Side-chain recognition between a nanobody and a bacterial PIN domain protein

The target was a bacterial PIN domain-containing protein: MRVLIDTHVFIWWTSDVKKLSSRVHDLLLNPSTEAILSMVSIWEMQIKLSLGKLQFRTALSELVDDEINRNRIELLPLSLSHIYALSNLPNHHRDPFDRILIAQSMDEDLQILSIDEKFDAYGVKRLW

The starting binder was a nanobody (VHH): QVQLQESGGGLVQAGGSLRLSCAASGSTFSIYRMGWYRQAPGKQRELVAVINSRGTYYADSVKGRFTISRDNAKNTVYLQMDSLRPEDTAVYYCNALGSGRTGPDYWGQGTQVTVSS

Co-folded model of the target and the binder:
Amino acid sequence: MRVLIDTHVFIWWTSDVKKLSSRVHDLLLNPSTEAILSMVSIWEMQIKLSLGKLQFRTALSELVDDEINRNRIELLPLSLSHIYALSNLPNHHRDPFDRILIAQSMDEDLQILSIDEKFDAYGVKRLW
Amino acid sequence: QVQLQESGGGLVQAGGSLRLSCAASGSTFSIYRMGWYRQAPGKQRELVAVINSRGTYYADSVKGRFTISRDNAKNTVYLQMDSLRPEDTAVYYCNALGSGRTGPDYWGQGTQVTVSS
Repeated sequence: MRVLIDTHVFIWWTSDVKKLSSRVHDLLLNPSTEAILSMVSIWEMQIKLSLGKLQFRTALSELVDDEINRNRIELLPLSLSHIYALSNLPNHHRDPFDRILIAQSMDEDLQILSIDEKFDAYGVKRLW
Repeated sequence: QVQLQESGGGLVQAGGSLRLSCAASGSTFSIYRMGWYRQAPGKQRELVAVINSRGTYYADSVKGRFTISRDNAKNTVYLQMDSLRPEDTAVYYCNALGSGRTGPDYWGQGTQVTVSS
């Protein structure tokens, strides 16, 4: 099962697993799950760190490298097809990072792990 | 290098219990996840349970009956198997996943569990 992780799910997976639903926690622990982290989420975290709105115990680069290596999380690069897919999205969200994650989910035909029920308005398959 | 040694297998009546142990030795600091797999005759090896720093996961067929735990001081993982059924009969393998994208999987030699009706 291939799933796209939203930014908050990654943050909670790495720092506070108790904030994950039992369903999402089990999916990320299951060895058969192919968890995918977008480079857009890494970009968002880097911005939040620079603004002081996010803190980690280690450098973000070390955290991401550890999770990729330990959990074998797949990285999803941003492509032009992902960017152009934004033009098909209705204007339900203001957050540009959420919008590109939704566009990636639709373009790649991926289910997305997210607590945010607003994603349902786009018709993406959201798991929580 | 990591070496895994299972113990605790044997013959047990249906409804009974067994506790499997898996001792890890060698470069154990590189282990990300440990777990148990099993293989019944004529079937493919299947996941039973895994444990890492973030929690435990169980296959549906054993959930509620089996419990995985670890003792970090001894580098040992345990599988407590309760309410055993004849379909639990298999060779049980300890598995350790090494850190890194290309890190090796380590396997024990297996221990036989036989559940008689």

The site comprised target helix residues W13, V17, H25, D26, L29 and E67 to R70, with the adjoining loop residues N30, P31, N71 and R72. The nanobody's CDR2 loop mainly faced the part from W13 to P31, while CDR1 and CDR3 met the stretch from I68 to R72. Numbering is sequential along each chain and follows no antibody scheme.

All structures and binding outcomes were predicted by modeling, and none was measured. Each mutant carried substitutions in the nanobody and was compared with its parent, the best design up to that point.

Y32P+R54W was predicted to bind far more weakly. In the parent, Y32 of CDR1 lay against target R70 and N71 and hydrogen-bonded to N71. R54 of CDR2 rested on target W13 and V17, hydrogen-bonded to the W13 backbone and formed a salt bridge with E67, while its own backbone bonded to H25. Tryptophan lacks arginine's charge and proline lacks tyrosine's reach, so either could have been responsible. The mutant could not be placed reliably on the target.

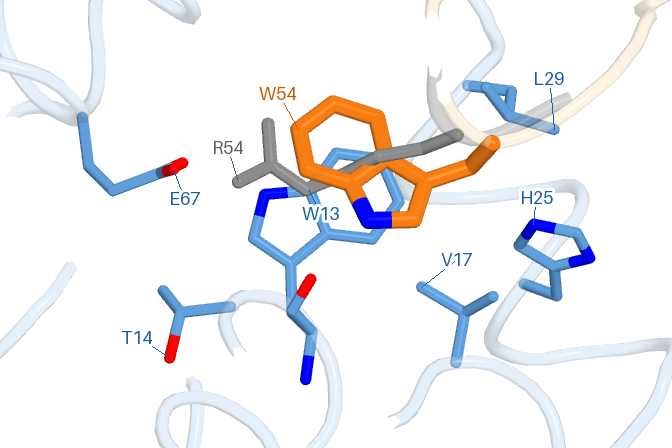
R54W overlaid on the parent's pose near target W13, V17 and E67, with the old side chain gray, the new one orange and target residues blue. In every panel, a dashed line is a polar contact in that particular model; the text counts only contacts that most of the models share.

Y57L+D105M left predicted binding about unchanged and was not kept. Y57 of CDR2 had covered target D26, L29 and N30 and hydrogen-bonded to N30. Leucine preserved the packing without the bond, suggesting that the hydroxyl was dispensable. In CDR3, methionine gave up only D105's marginal contact with target R72.

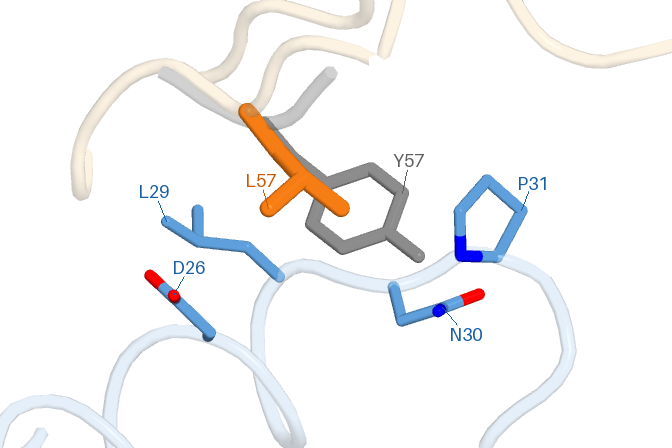
Y57L beside target D26, L29 and N30.

For Y57E+G103P, predicted affinity was much lower, and no dependable complex emerged. Glutamate would bring a negative charge close to target D26, and proline could disturb the hydrogen bond from the backbone of CDR3's G103 to target R72. The two effects were not separated.

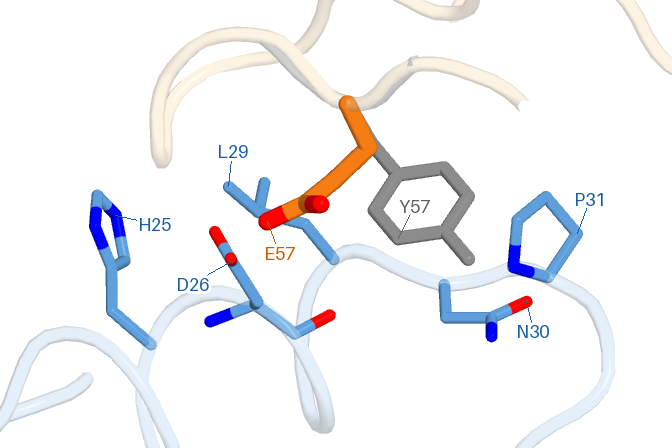
Y57E overlaid on the parent's pose near target D26, L29 and N30.

G55D+R101F was expected to be a far weaker binder. G55 of CDR2 had grazed target H25 and L29, and R101 of CDR3 had leaned on target I68 and N69. Aspartate may have crowded the space beside the glycine, but the mutant's placement was too uncertain to assign a cause.

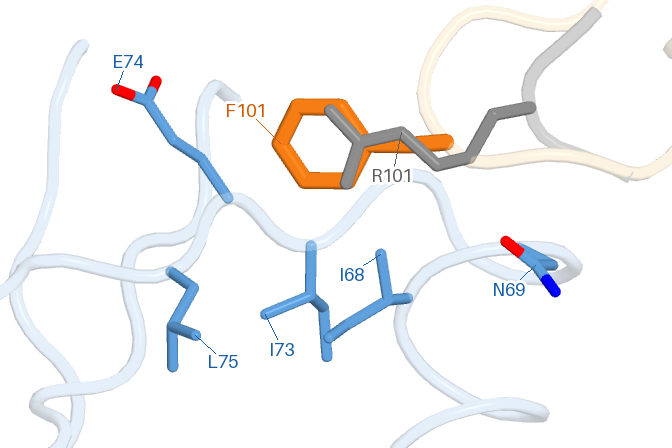
R101F beside target I68 and N69.

F29S+R101I reduced predicted binding. Position 29 of CDR1 made no stable target contact before or after. The shorter, branched I101 only brushed target N69, so the loss of arginine's packing against I68 and N69 was the likelier explanation.

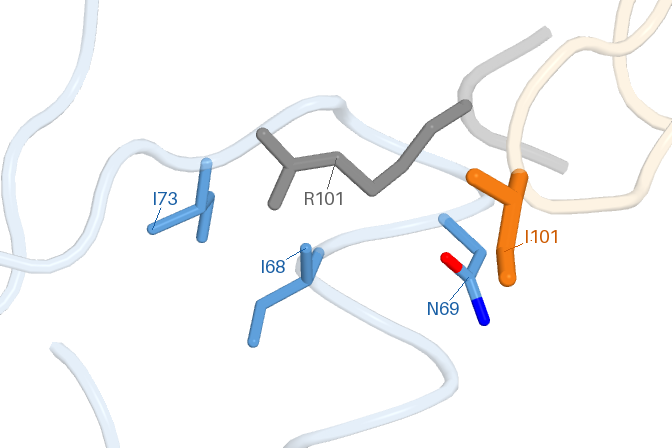
R101I beside target I68, N69 and I73.

R54W+Y57N was expected to hurt greatly. It removed both the CDR2 arginine that paired with target E67 and the ring that covered target D26, L29 and N30. No trustworthy pose showed what the replacements did.

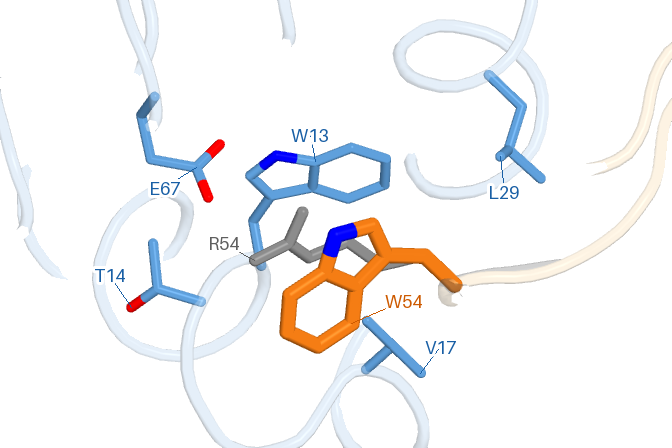
R54W overlaid on the parent's pose near target W13, V17 and E67.

G98N made little difference to predicted affinity and was set aside. This CDR3 position went from skimming target R72 to bonding with it through the backbone, but binder G103 lost its own bond to R72. Binder Y32 also left target N71 and hydrogen-bonded to R70. The gains and losses apparently canceled.

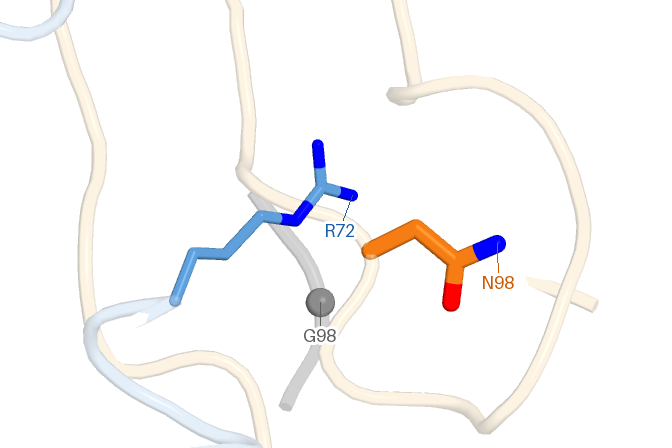
G98N beside target R72.

With R54L+G100Q, predicted binding was sharply reduced, and the binding mode was unresolved. Leucine could offer nonpolar surface to target W13 and V17, but neither arginine's side-chain hydrogen bond nor its salt bridge. G100 of CDR3 had only lightly touched target N69 and R72, though glutamine there may also have contributed.

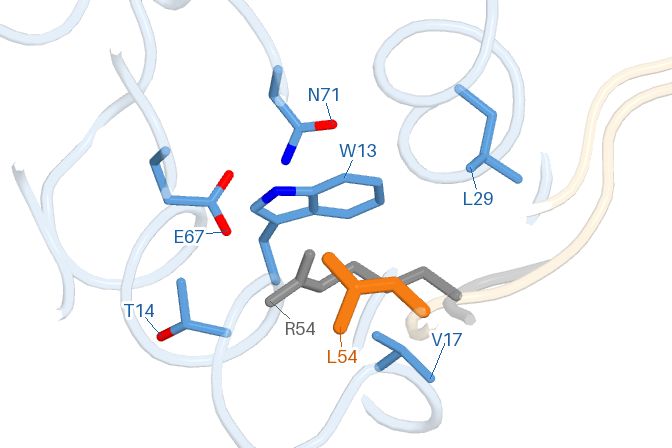
R54L among target W13, V17 and E67.

Y57F+S99P was predicted to bind more tightly and became the parent. F57 retained the packing on target D26, L29 and N30 without the hydrogen bond. In CDR3, P99 traded serine's faint contact with target R70 for one with N69. These contacts did not explain the gain. Proline may have steadied the loop, since the neighboring G100 backbone now hydrogen-bonded to target N69 and R72, but neither substitution was tested alone.

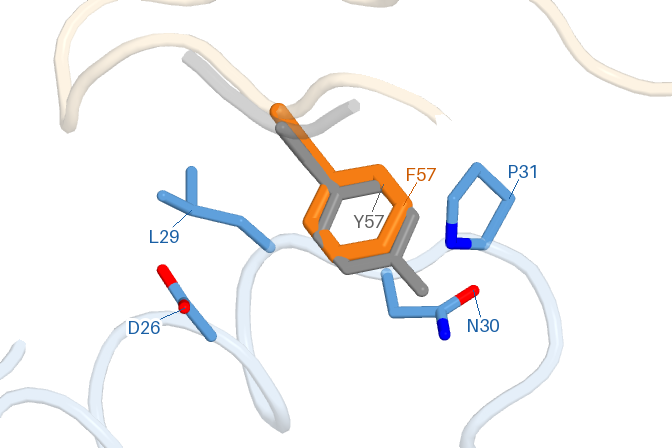
Y57F beside target D26, L29 and N30.

G100R lowered predicted affinity relative to this new parent. Arginine kept the backbone bond to target R72 but lost the one to the N69 backbone, and binder G103 lost its bond to R72. In this setting, the larger residue seemed to cost main-chain contacts without supplying replacements.

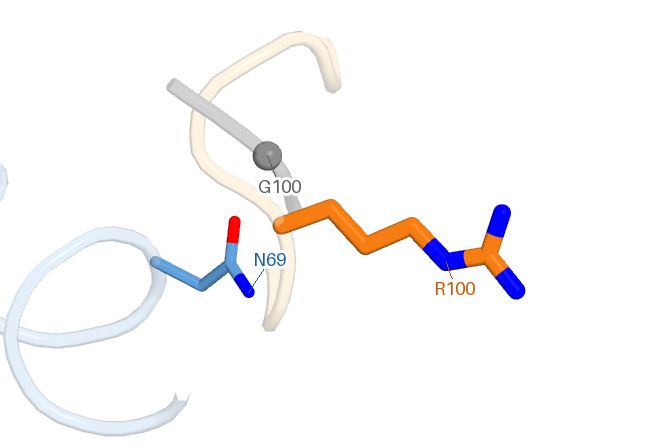
G100R beside target N69.

F29S+R33M improved predicted binding, and both CDR1 substitutions were carried forward. R33 had rested on target P31, whereas M33 lay against target L29, a suitable nonpolar partner. Binder S29 just reached target R70, where phenylalanine had made no lasting contact. Binder Y32 shifted from target R70 to R72 and lost its hydrogen bond to N71, P99 settled on target R70, and framework L47 left target P31. The benefit may have come from this wider rearrangement and could not be credited to one substitution.

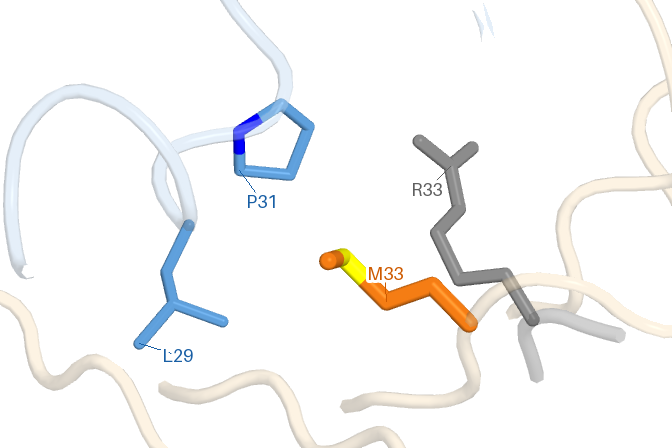
R33M beside target L29 and P31.

G55S was expected to be a much weaker binder, and it gave no reliable pose. Glycine had made only glancing contact with target H25 and L29. As the sole change, serine suggested that this CDR2 position either lacked room for a side chain or needed glycine's backbone flexibility, consistent with the earlier mutant containing G55D.

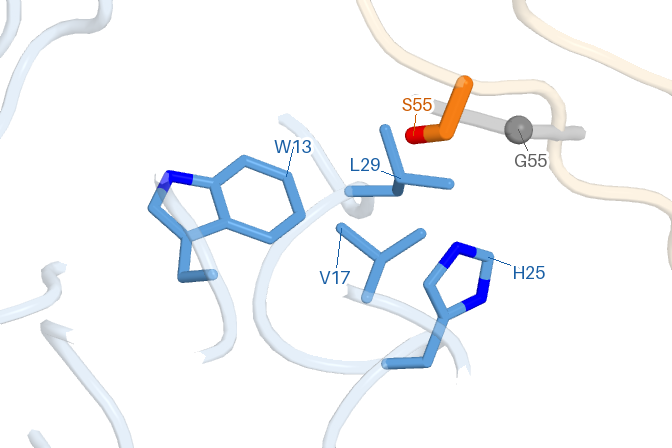
G55S near target H25 and L29.

Predicted affinity was far lower for R54S+G100D, whose position on the target remained uncertain. Serine is too short to reproduce R54's reach across target W13, V17 and E67. Aspartate may also have disturbed the backbone at position 100, which in this parent bonded to the backbones of target N69 and R70 as well as to R72.

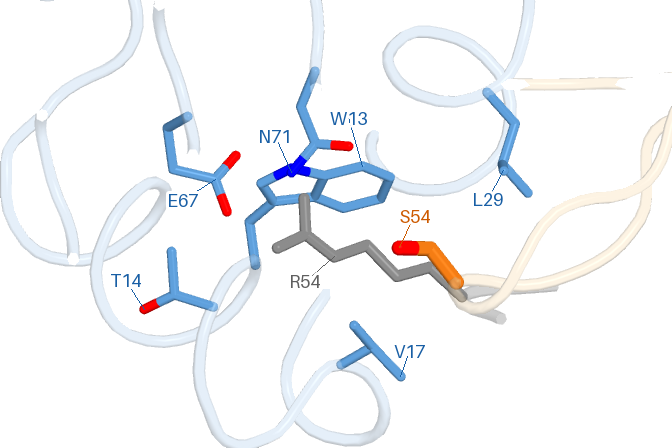
R54S among target W13, V17 and E67.

G100R, now made in the parent carrying F29S+R33M, raised predicted affinity and was retained. Glycine's backbone bonds gave way to an arginine that packed against target N69 and hydrogen-bonded to it. Elsewhere in CDR3, L97 gained contact with target P31, the P99 backbone bonded to that of target R72, and R101 bonded to the backbone of target T33. The same substitution had been expected to hurt earlier, so the CDR1 changes probably allowed CDR3 to settle differently.

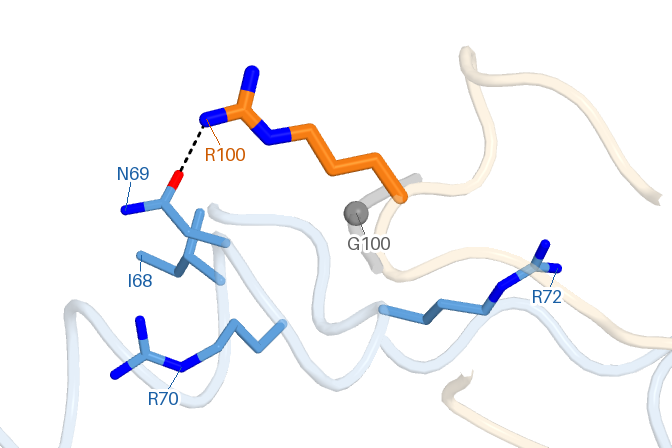
G100R near target N69, R70 and R72.

Y32H+R54A was predicted to bind much more weakly, with no convincing model of the complex. Histidine offered a smaller ring where Y32 had met target N71 and R72, and alanine removed nearly all of the side chain that spanned target W13, V17 and E67.

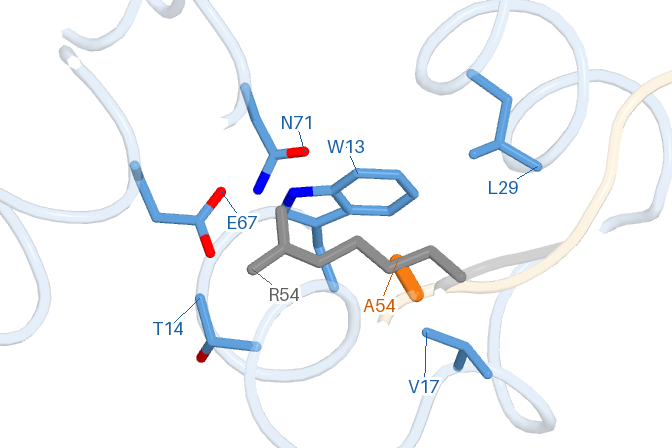
R54A among target W13, V17 and E67.

Y32I+D105L greatly reduced predicted binding. I32 contacted target R70 and R72 in place of N71 and R72. D105 had by now formed a salt bridge with target R72, and leucine made no stable contact. Binder M33, L97 and P99 lost their packing on target L29, P31 and R70, respectively. A new salt bridge between binder K63 and target D26 evidently did not compensate.

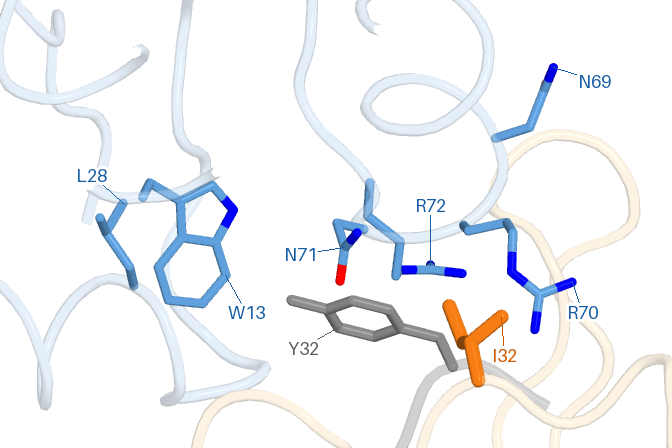
Y32I near target R70, N71 and R72.

The best design carried F29S+R33M+Y57F+S99P+G100R. Its interface was modeled with confidence, and it was predicted to bind far more tightly than the starting nanobody.

Its sequence was: QVQLQESGGGLVQAGGSLRLSCAASGSTSSIYMMGWYRQAPGKQRELVAVINSRGTFYADSVKGRFTISRDNAKNTVYLQMDSLRPEDTAVYYCNALGPRRTGPDYWGQGTQVTVSS

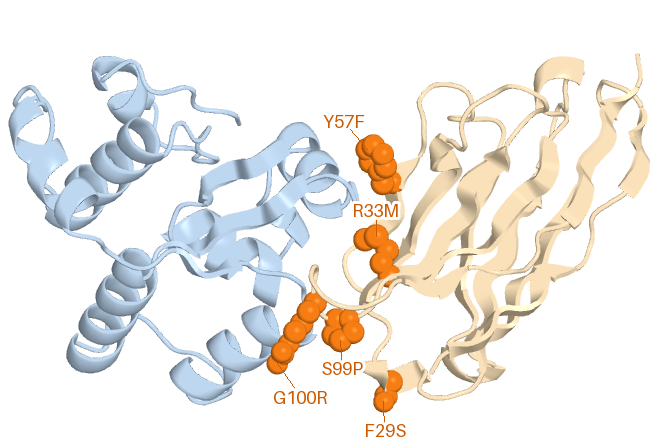
The final complex, with the target pale blue, the binder pale orange and the side chains that differ from the start as orange spheres.

Against this target, the predictions favored a CDR2 with arginine at 54, long enough to lie on target W13 and V17 and charged to pair with E67. Every mutant lacking it had much lower predicted affinity, although each also carried a second substitution. They favored glycine at 55 and a hydrophobic side chain at 57 over target D26, L29 and N30, with no need for a hydroxyl. In CDR1, the preferred combination was tyrosine at 32 against target N71 and R72, and methionine at 33 against target L29, accompanied by serine at binder position 29.

In CDR3, the favored design surrounded target R72 with L97, backbone bonds from G98 and P99, and the negative charge of D105, while R101 formed a salt bridge with target E34. Arginine at 100 was expected to help only once the CDR1 substitutions were present. The predictions argued against replacing R54 or adding a side chain at 55 and, less directly, against small polar or acidic residues at 57, smaller residues at 32, hydrophobic residues at 101, and removing the charge at 105 once it had paired with target R72.